# Substitutions in a minibinder against a bacterial chemotaxis protein

This site on a bacterial methyl-accepting chemotaxis protein poses a mixed chemical problem. Hydrophobic side chains lie among charged ones and glycine-containing loops, so a binder has to cover nonpolar surface without stranding polar groups. All structures and binding effects here are model predictions, not experimental findings.

Target sequence: MSDFFPWKDHYATGIPSIDSQHRRLVGLINELFLAMKEGKGNDILGKVLHDLAAYTKTHFAHEEKLFAEHRYPKAAVHIREHQGLVQQVADVSKDLAAGKPVLTLRVMNLLKDWLNTHILGSDQAYAPFLRERGVQ

Starting 90-residue binder: MDRLFEKAMKLLDENEEAEKMFEMLLDIEDDEKAKFMLNQYLKGILKNILKVIKKEEGLSEEEEKEFYKYAKNLIETILGDLEIAKEQRR

Folding the sequences together gives this model.
Amino acid sequence: MSDFFPWKDHYATGIPSIDSQHRRLVGLINELFLAMKEGKGNDILGKVLHDLAAYTKTHFAHEEKLFAEHRYPKAAVHIREHQGLVQQVADVSKDLAAGKPVLTLRVMNLLKDWLNTHILGSDQAYAPFLRERGVQ
Amino acid sequence: MDRLFEKAMKLLDENEEAEKMFEMLLDIEDDEKAKFMLNQYLKGILKNILKVIKKEEGLSEEEEKEFYKYAKNLIETILGDLEIAKEQRR
């Protein structure tokens, strides 16, 4: 039914606060996908970008606070990845506002790449470290 | 078959000619003509994508029918993108 990026058990970091935030990103991805399947993806593109920007503020700040509190060894590399992702969202939003061609399908593919490389890659890498320290 | 829609989106995004056509059509003053031209062009590309998918995976008649539904809706999304870009240029 709603199933392009269904939440899968292996997506979980085992840290409930982080998993809750990751579920929100997966929800945004599915919202855009379903609208595109109905031919209406551009109707919600601005909303999705706005919500994504708000999501990055909340989620990245939460992770960065945890890294500082627990002295995560790879924090600097991870924070640089955050800065790049924030810049990607800012660039797309700027292009859209400037009337430059922004294809909804390209934004969809960007979000998929973000999920696979950052959420399912880099965020999984810190999971054992923070779990051992009791992060909930 | 959400996998078919995902594959169509990826193959279409990788198509440099489609991107160039979209950009050229931004400069056409007659919005309805630009939309018609883009629609016809994208139909051709998605028919070729369907041929690739059929050759790689084989598709039932029902799956082909669903692909055409997905293709129509993907085109409608892209036509909406063109409309927004044209309005913002004005």

The binder met the target mainly through helices 1, 2 and 4, and served as the first running best.

## L74H

The binder's L74, in helix 4, only grazed the target's M36. Introducing L74H sharply lowered predicted affinity, and no reliable pose emerged. With so little target contact to lose, the polar imidazole may have disturbed the binder's own packing.

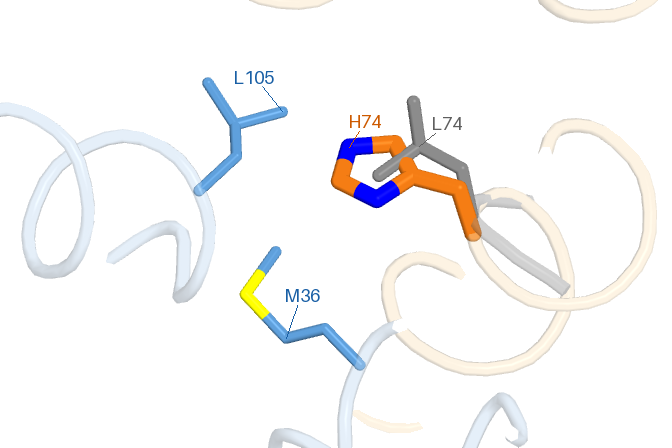
L74H overlaid on the earlier pose near M36 and L105, with the old side chain gray, the new one orange and target residues blue. Dashes in these pictures mark polar contacts in a single prediction; the text follows the consensus of the predictions, so the two can differ.

## N73R and T77Q

In helix 4, N73 hydrogen-bonded to the backbone of the target's K37 and lay against K37 through G39. T77 hydrogen-bonded to the target's G41 backbone and touched T104. With N73R and T77Q, what we saw in the model was looser binding. The pose was uncertain, but longer side chains could have crowded this close approach to the target's backbone.

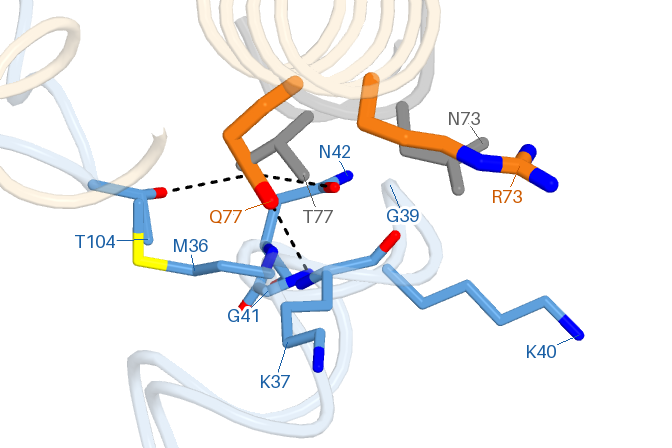
N73R and T77Q near the target's M36, K37, G39, G41 and T104.

## N73A and I84K

N73 lay along the target's K37 through G39, while I84, farther along helix 4, brushed the target's N42 and L96. Following N73A and I84K, the binder was predicted to bind more tightly and became the running best.

A73 touched only K37, K84 remained peripheral, and the binder's D81 gained contact with N42. The hydrogen bond from position 73 was apparently dispensable. Less bulk there may have helped, though neither substitution was tried alone.

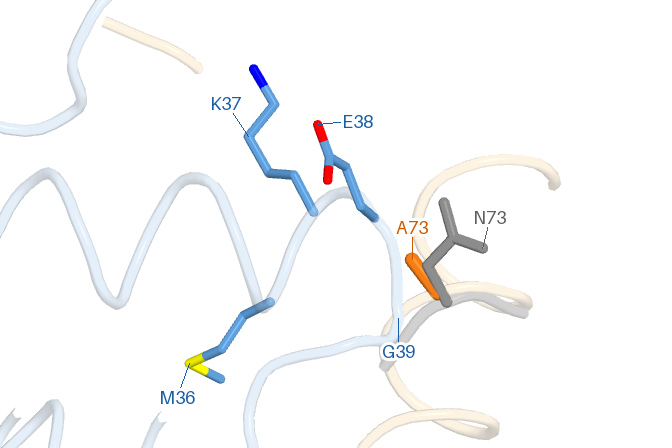
N73A beside the target's M36, K37, E38 and G39.

## R89N

R89, near the binder's C-terminus, lightly touched the target's G99. Carrying R89N, the binder was predicted to attach about as firmly, so the running best stood. N89 hydrogen-bonded to the G99 backbone, but such an exposed bond probably gained little over a bond to water.

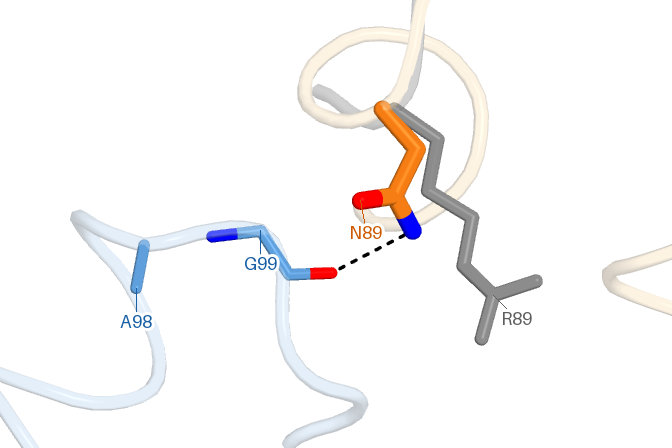
R89N beside the target's A98 and G99.

## D2N and A85V

The binder's N-terminal D2 touched the target's F33 and formed a salt bridge with K37. A85, in helix 4, skimmed the target's G99 and P101. Computationally, the binder carrying D2N and A85V bound unfavorably compared with the running best.

N2 hydrogen-bonded to the target's F4 backbone instead, and V85 rested on P101. The binder's F5 lost K37 and its M9 lost F33, so poorer seating of helix 1 may have been the cost.

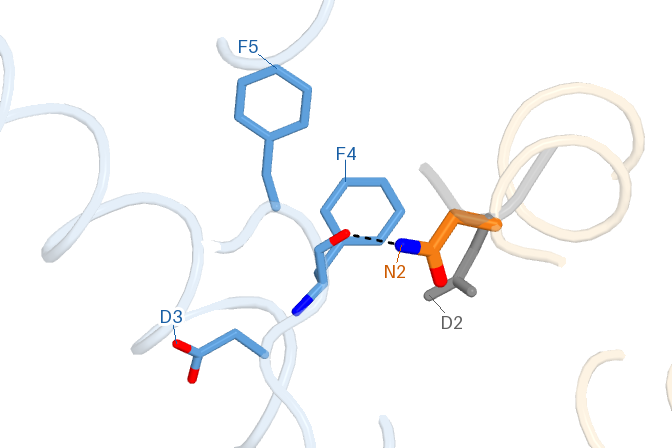
D2N near the target's D3, F4 and F5, with the old binder overlaid on the new pose.

## D2W, E76D, T77I and Q88E

The binder's D2 paired with the target's K37, E76 touched G39, and T77 and Q88 hydrogen-bonded to the backbones of G41 and L96. Introducing D2W, E76D, T77I and Q88E greatly lowered predicted affinity and left no dependable pose. Three substitutions removed a charge partner or hydrogen-bond donor, which offered a plausible cause without singling one out.

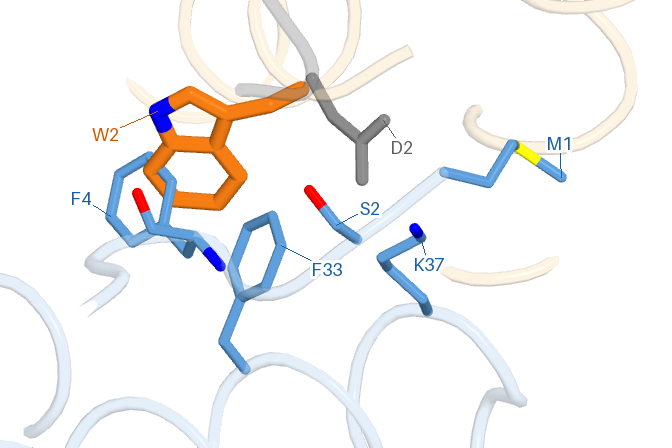
D2W overlaid on the earlier pose near the target's F4, F33 and K37.

## D30S

D30, in a binder loop, had no lasting target contact. With D30S, the model showed steady binding, and the running best was retained. S30 also stayed clear of the target. A few contacts faded elsewhere, including the salt bridge from the binder's E6 to the target's K112, at no evident cost.

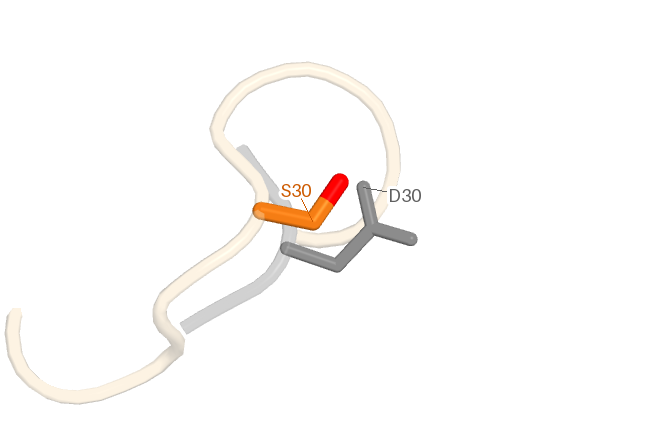
D30S, with no target residue close enough to draw.

## M1S and D2N

The binder's M1 made no persistent contact, while D2 engaged the target's F33 and K37. Following M1S and D2N, the binder was predicted to bind more tightly, making it the running best.

S1 remained free. N2 kept F33 and hydrogen-bonded to K37, which the binder's Y70 also touched. Position 2 therefore seemed not to need a charge. Since D2N had also appeared in a losing candidate, its effect may have depended on context, or M1S may have supplied the gain.

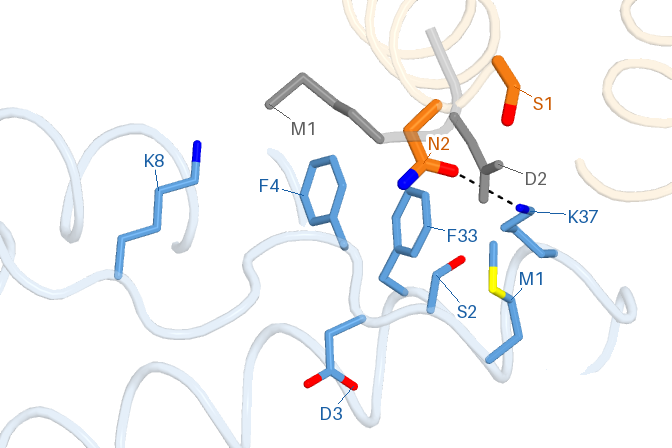
M1S and D2N near the target's F4, F33 and K37.

## D81F and A85K

In helix 4, D81 hydrogen-bonded to the target's N42 and to both the side chain and backbone of T104. A85 skimmed G99 and P101. Carrying D81F and A85K, the binder was predicted to attach far less firmly, with no trustworthy pose. A phenyl ring cannot replace those hydrogen bonds, though lysine near the target's K100 might also have hurt.

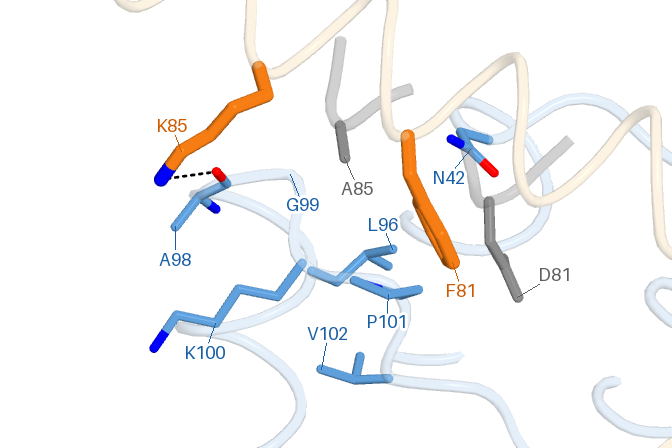
D81F and A85K near the target's N42, L96 and A98 through V102.

## K10I, F22S, E76V and D81N

The binder's K10 grazed the target's N109, F22 covered P101 and L103, E76 touched G39, and D81 bonded to N42 and T104. Computationally, the binder carrying K10I, F22S, E76V and D81N bound less favorably than the running best.

I10 and V76 made only glancing contact, and S22 lost L103. N81 still hydrogen-bonded to N42 and T104, but traded the T104 backbone for that of P101. The binder's L26 and T77 lost P101 and G41, respectively. Thinner hydrophobic cover and rearranged hydrogen bonds probably both contributed.

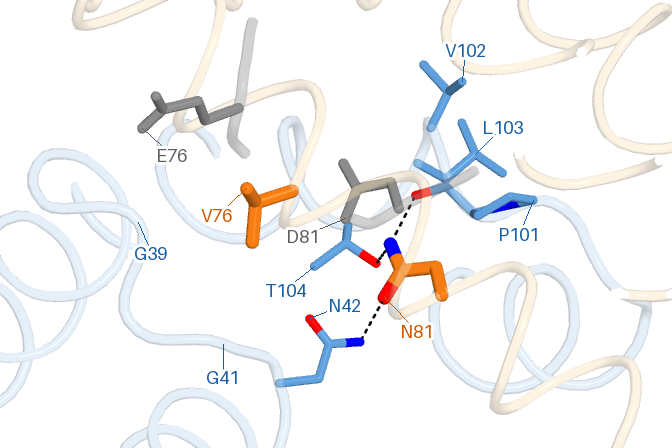
D81N and E76V near the target's G39, G41, N42 and P101 through T104.

## I78T

I78, in helix 4, rested against the target's L105. Introducing I78T raised predicted affinity, and this candidate became the running best. T78 only brushed L103 and L105, so the contacts did not explain the gain. The smaller, still β-branched side chain may have eased crowding.

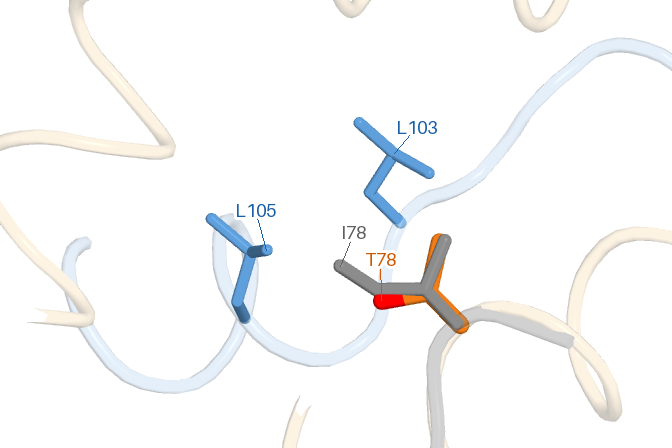
I78T beside the target's L103 and L105.

## F5A and D81K

The binder's F5, in helix 1, nestled against the target's F33, M36 and K37, while D81 held N42 and T104. With F5A and D81K, the model showed much looser binding. The pose changed, and neither new residue kept a stable target contact. Removing an aromatic ring and reversing a charge probably undid two separate anchors.

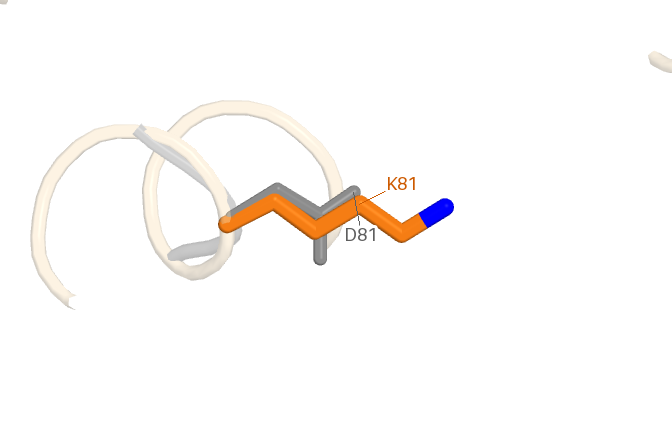
D81K with the old binder overlaid on the new pose and no target residue close enough to draw.

## D81L

The binder's D81 accepted hydrogen bonds from the target's N42 and T104. Following D81L alone, the binder was predicted to bind far less tightly, and no credible pose was found. Leucine branches like aspartate but cannot hydrogen-bond through its side chain, suggesting that this position needed the carboxylate's chemistry as well as its shape.

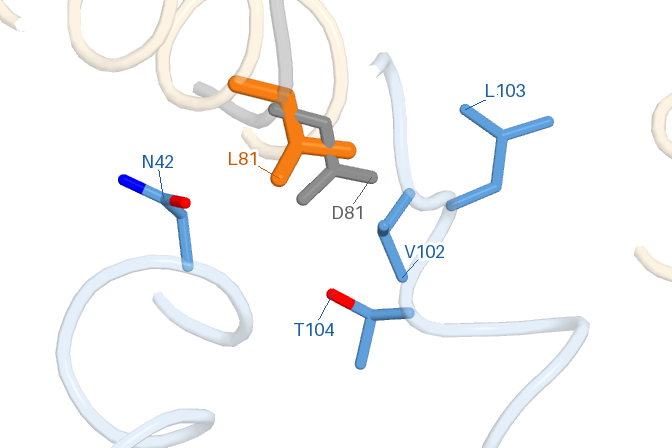
D81L near the target's N42, V102, L103 and T104.

## Y70D

Y70, in helix 4, leaned on the target's K37. Carrying Y70D, the binder was predicted to attach more firmly and took over as the running best.

D70 formed a salt bridge with K37, while the binder's N2 gave up its hydrogen bond to that lysine. The binder's T77 gained contact with M36 and a backbone-to-backbone hydrogen bond with G39. A short acid probably complemented the lysine and let helix 4 settle closer.

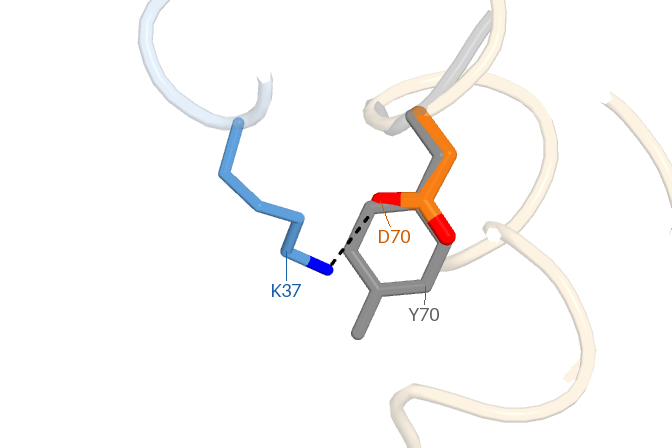
Y70D beside the target's K37.

## L26I and G80H

L26, in helix 2, touched the target's P101, and G80, in helix 4, barely reached N42. Computationally, the binder carrying L26I and G80H compared unfavorably with the running best.

I26 kept P101 and H80 pressed against N42, but the binder's T77 lost M36 and changed how it bonded to G39. The added bulk at position 80 may have nudged helix 4 out of place.

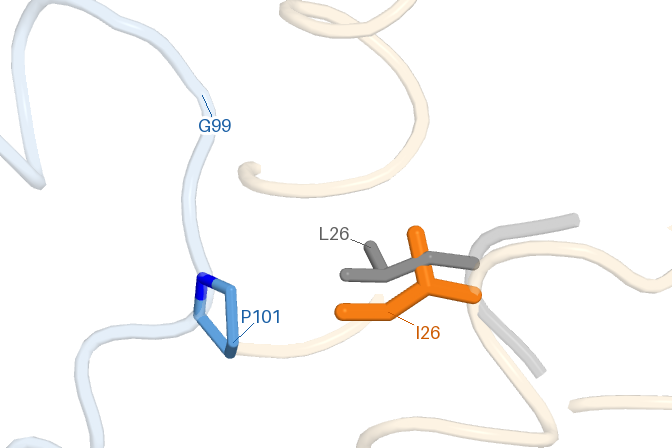
L26I near the target's G99 and P101.

## A85V

The binder's A85 now skimmed the target's G99 and K100. Introducing A85V left predicted affinity about level, and the running best was unchanged. V85 rested on K100, and the binder's Q88 regained its bond to the L96 backbone. These contacts at the rim apparently added little.

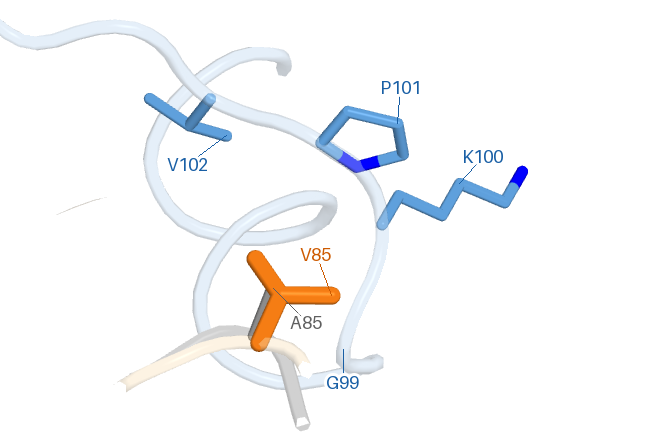
A85V beside the target's G99 through V102.

## K10R, A18L, A85V and R89N

The binder's K10 grazed the target's N109, and A18, in helix 2, had no stable contact. A85 skimmed G99 and K100, while R89 now hydrogen-bonded to the G99 backbone. With K10R, A18L, A85V and R89N, the model showed tighter binding, and all four were carried forward.

R10 lay against N109 and formed a salt bridge with the target's D113, while L18 reached L103. V85 touched K100 and N89 kept the G99 bond, though the binder's E23 lost P101. A85V and R89N had each been neutral alone, so the new charge pair and hydrophobic contact were the likelier contributors, although neither was isolated.

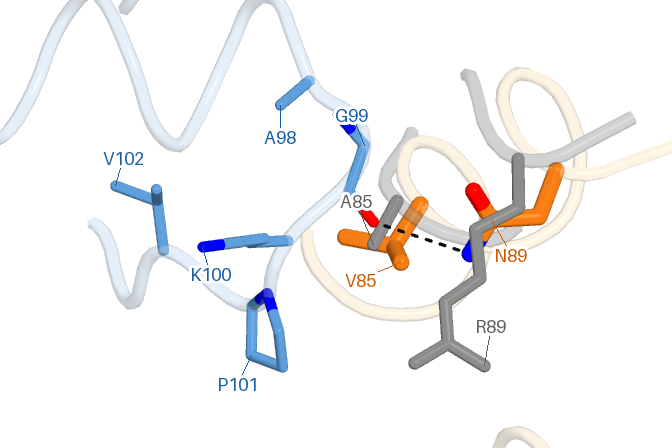
A85V and R89N near the target's A98 through V102.

## The final design

That candidate was the overall best, with a confidently modelled interface and much stronger predicted binding than the start. It carried M1S, D2N, K10R, A18L, Y70D, N73A, I78T, I84K, A85V and R89N.

Final binder sequence: SNRLFEKAMRLLDENEELEKMFEMLLDIEDDEKAKFMLNQYLKGILKNILKVIKKEEGLSEEEEKEFYKDAKALIETTLGDLEKVKEQNR

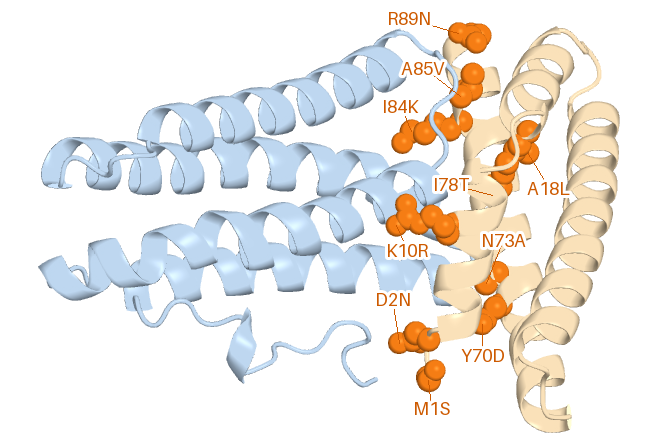
The final complex, with the target pale blue, the binder pale orange and side chains that differ from the start as orange spheres.

## What this target wants from a binder

The predictions favored hydrophobic cover in two places: the binder's F5 and M9 over the target's F33 and M36, and its L12, L18, F22 and L26 over L105, L103 and P101. Around these, they favored complementary charges, with the binder's D70 facing K37, E6 facing K112, D13 and E19 facing R106, and R10 facing D113. Many of these contacts were never varied individually.

Along helix 4, the predictions favored aspartate at 81 for the target's N42 and T104, threonine at 77 against the backbone around G39 and G41, and compact residues at 73 and 78. Every candidate replacing D81 or T77 fared worse, although only D81L was tried alone. The predictions also argued against histidine at 74 and, less directly, against shrinking F5 or F22 or adding bulk at 73 or 80. Binder positions 30, 85 and 89 tolerated the single substitutions tried, with little change in predicted binding.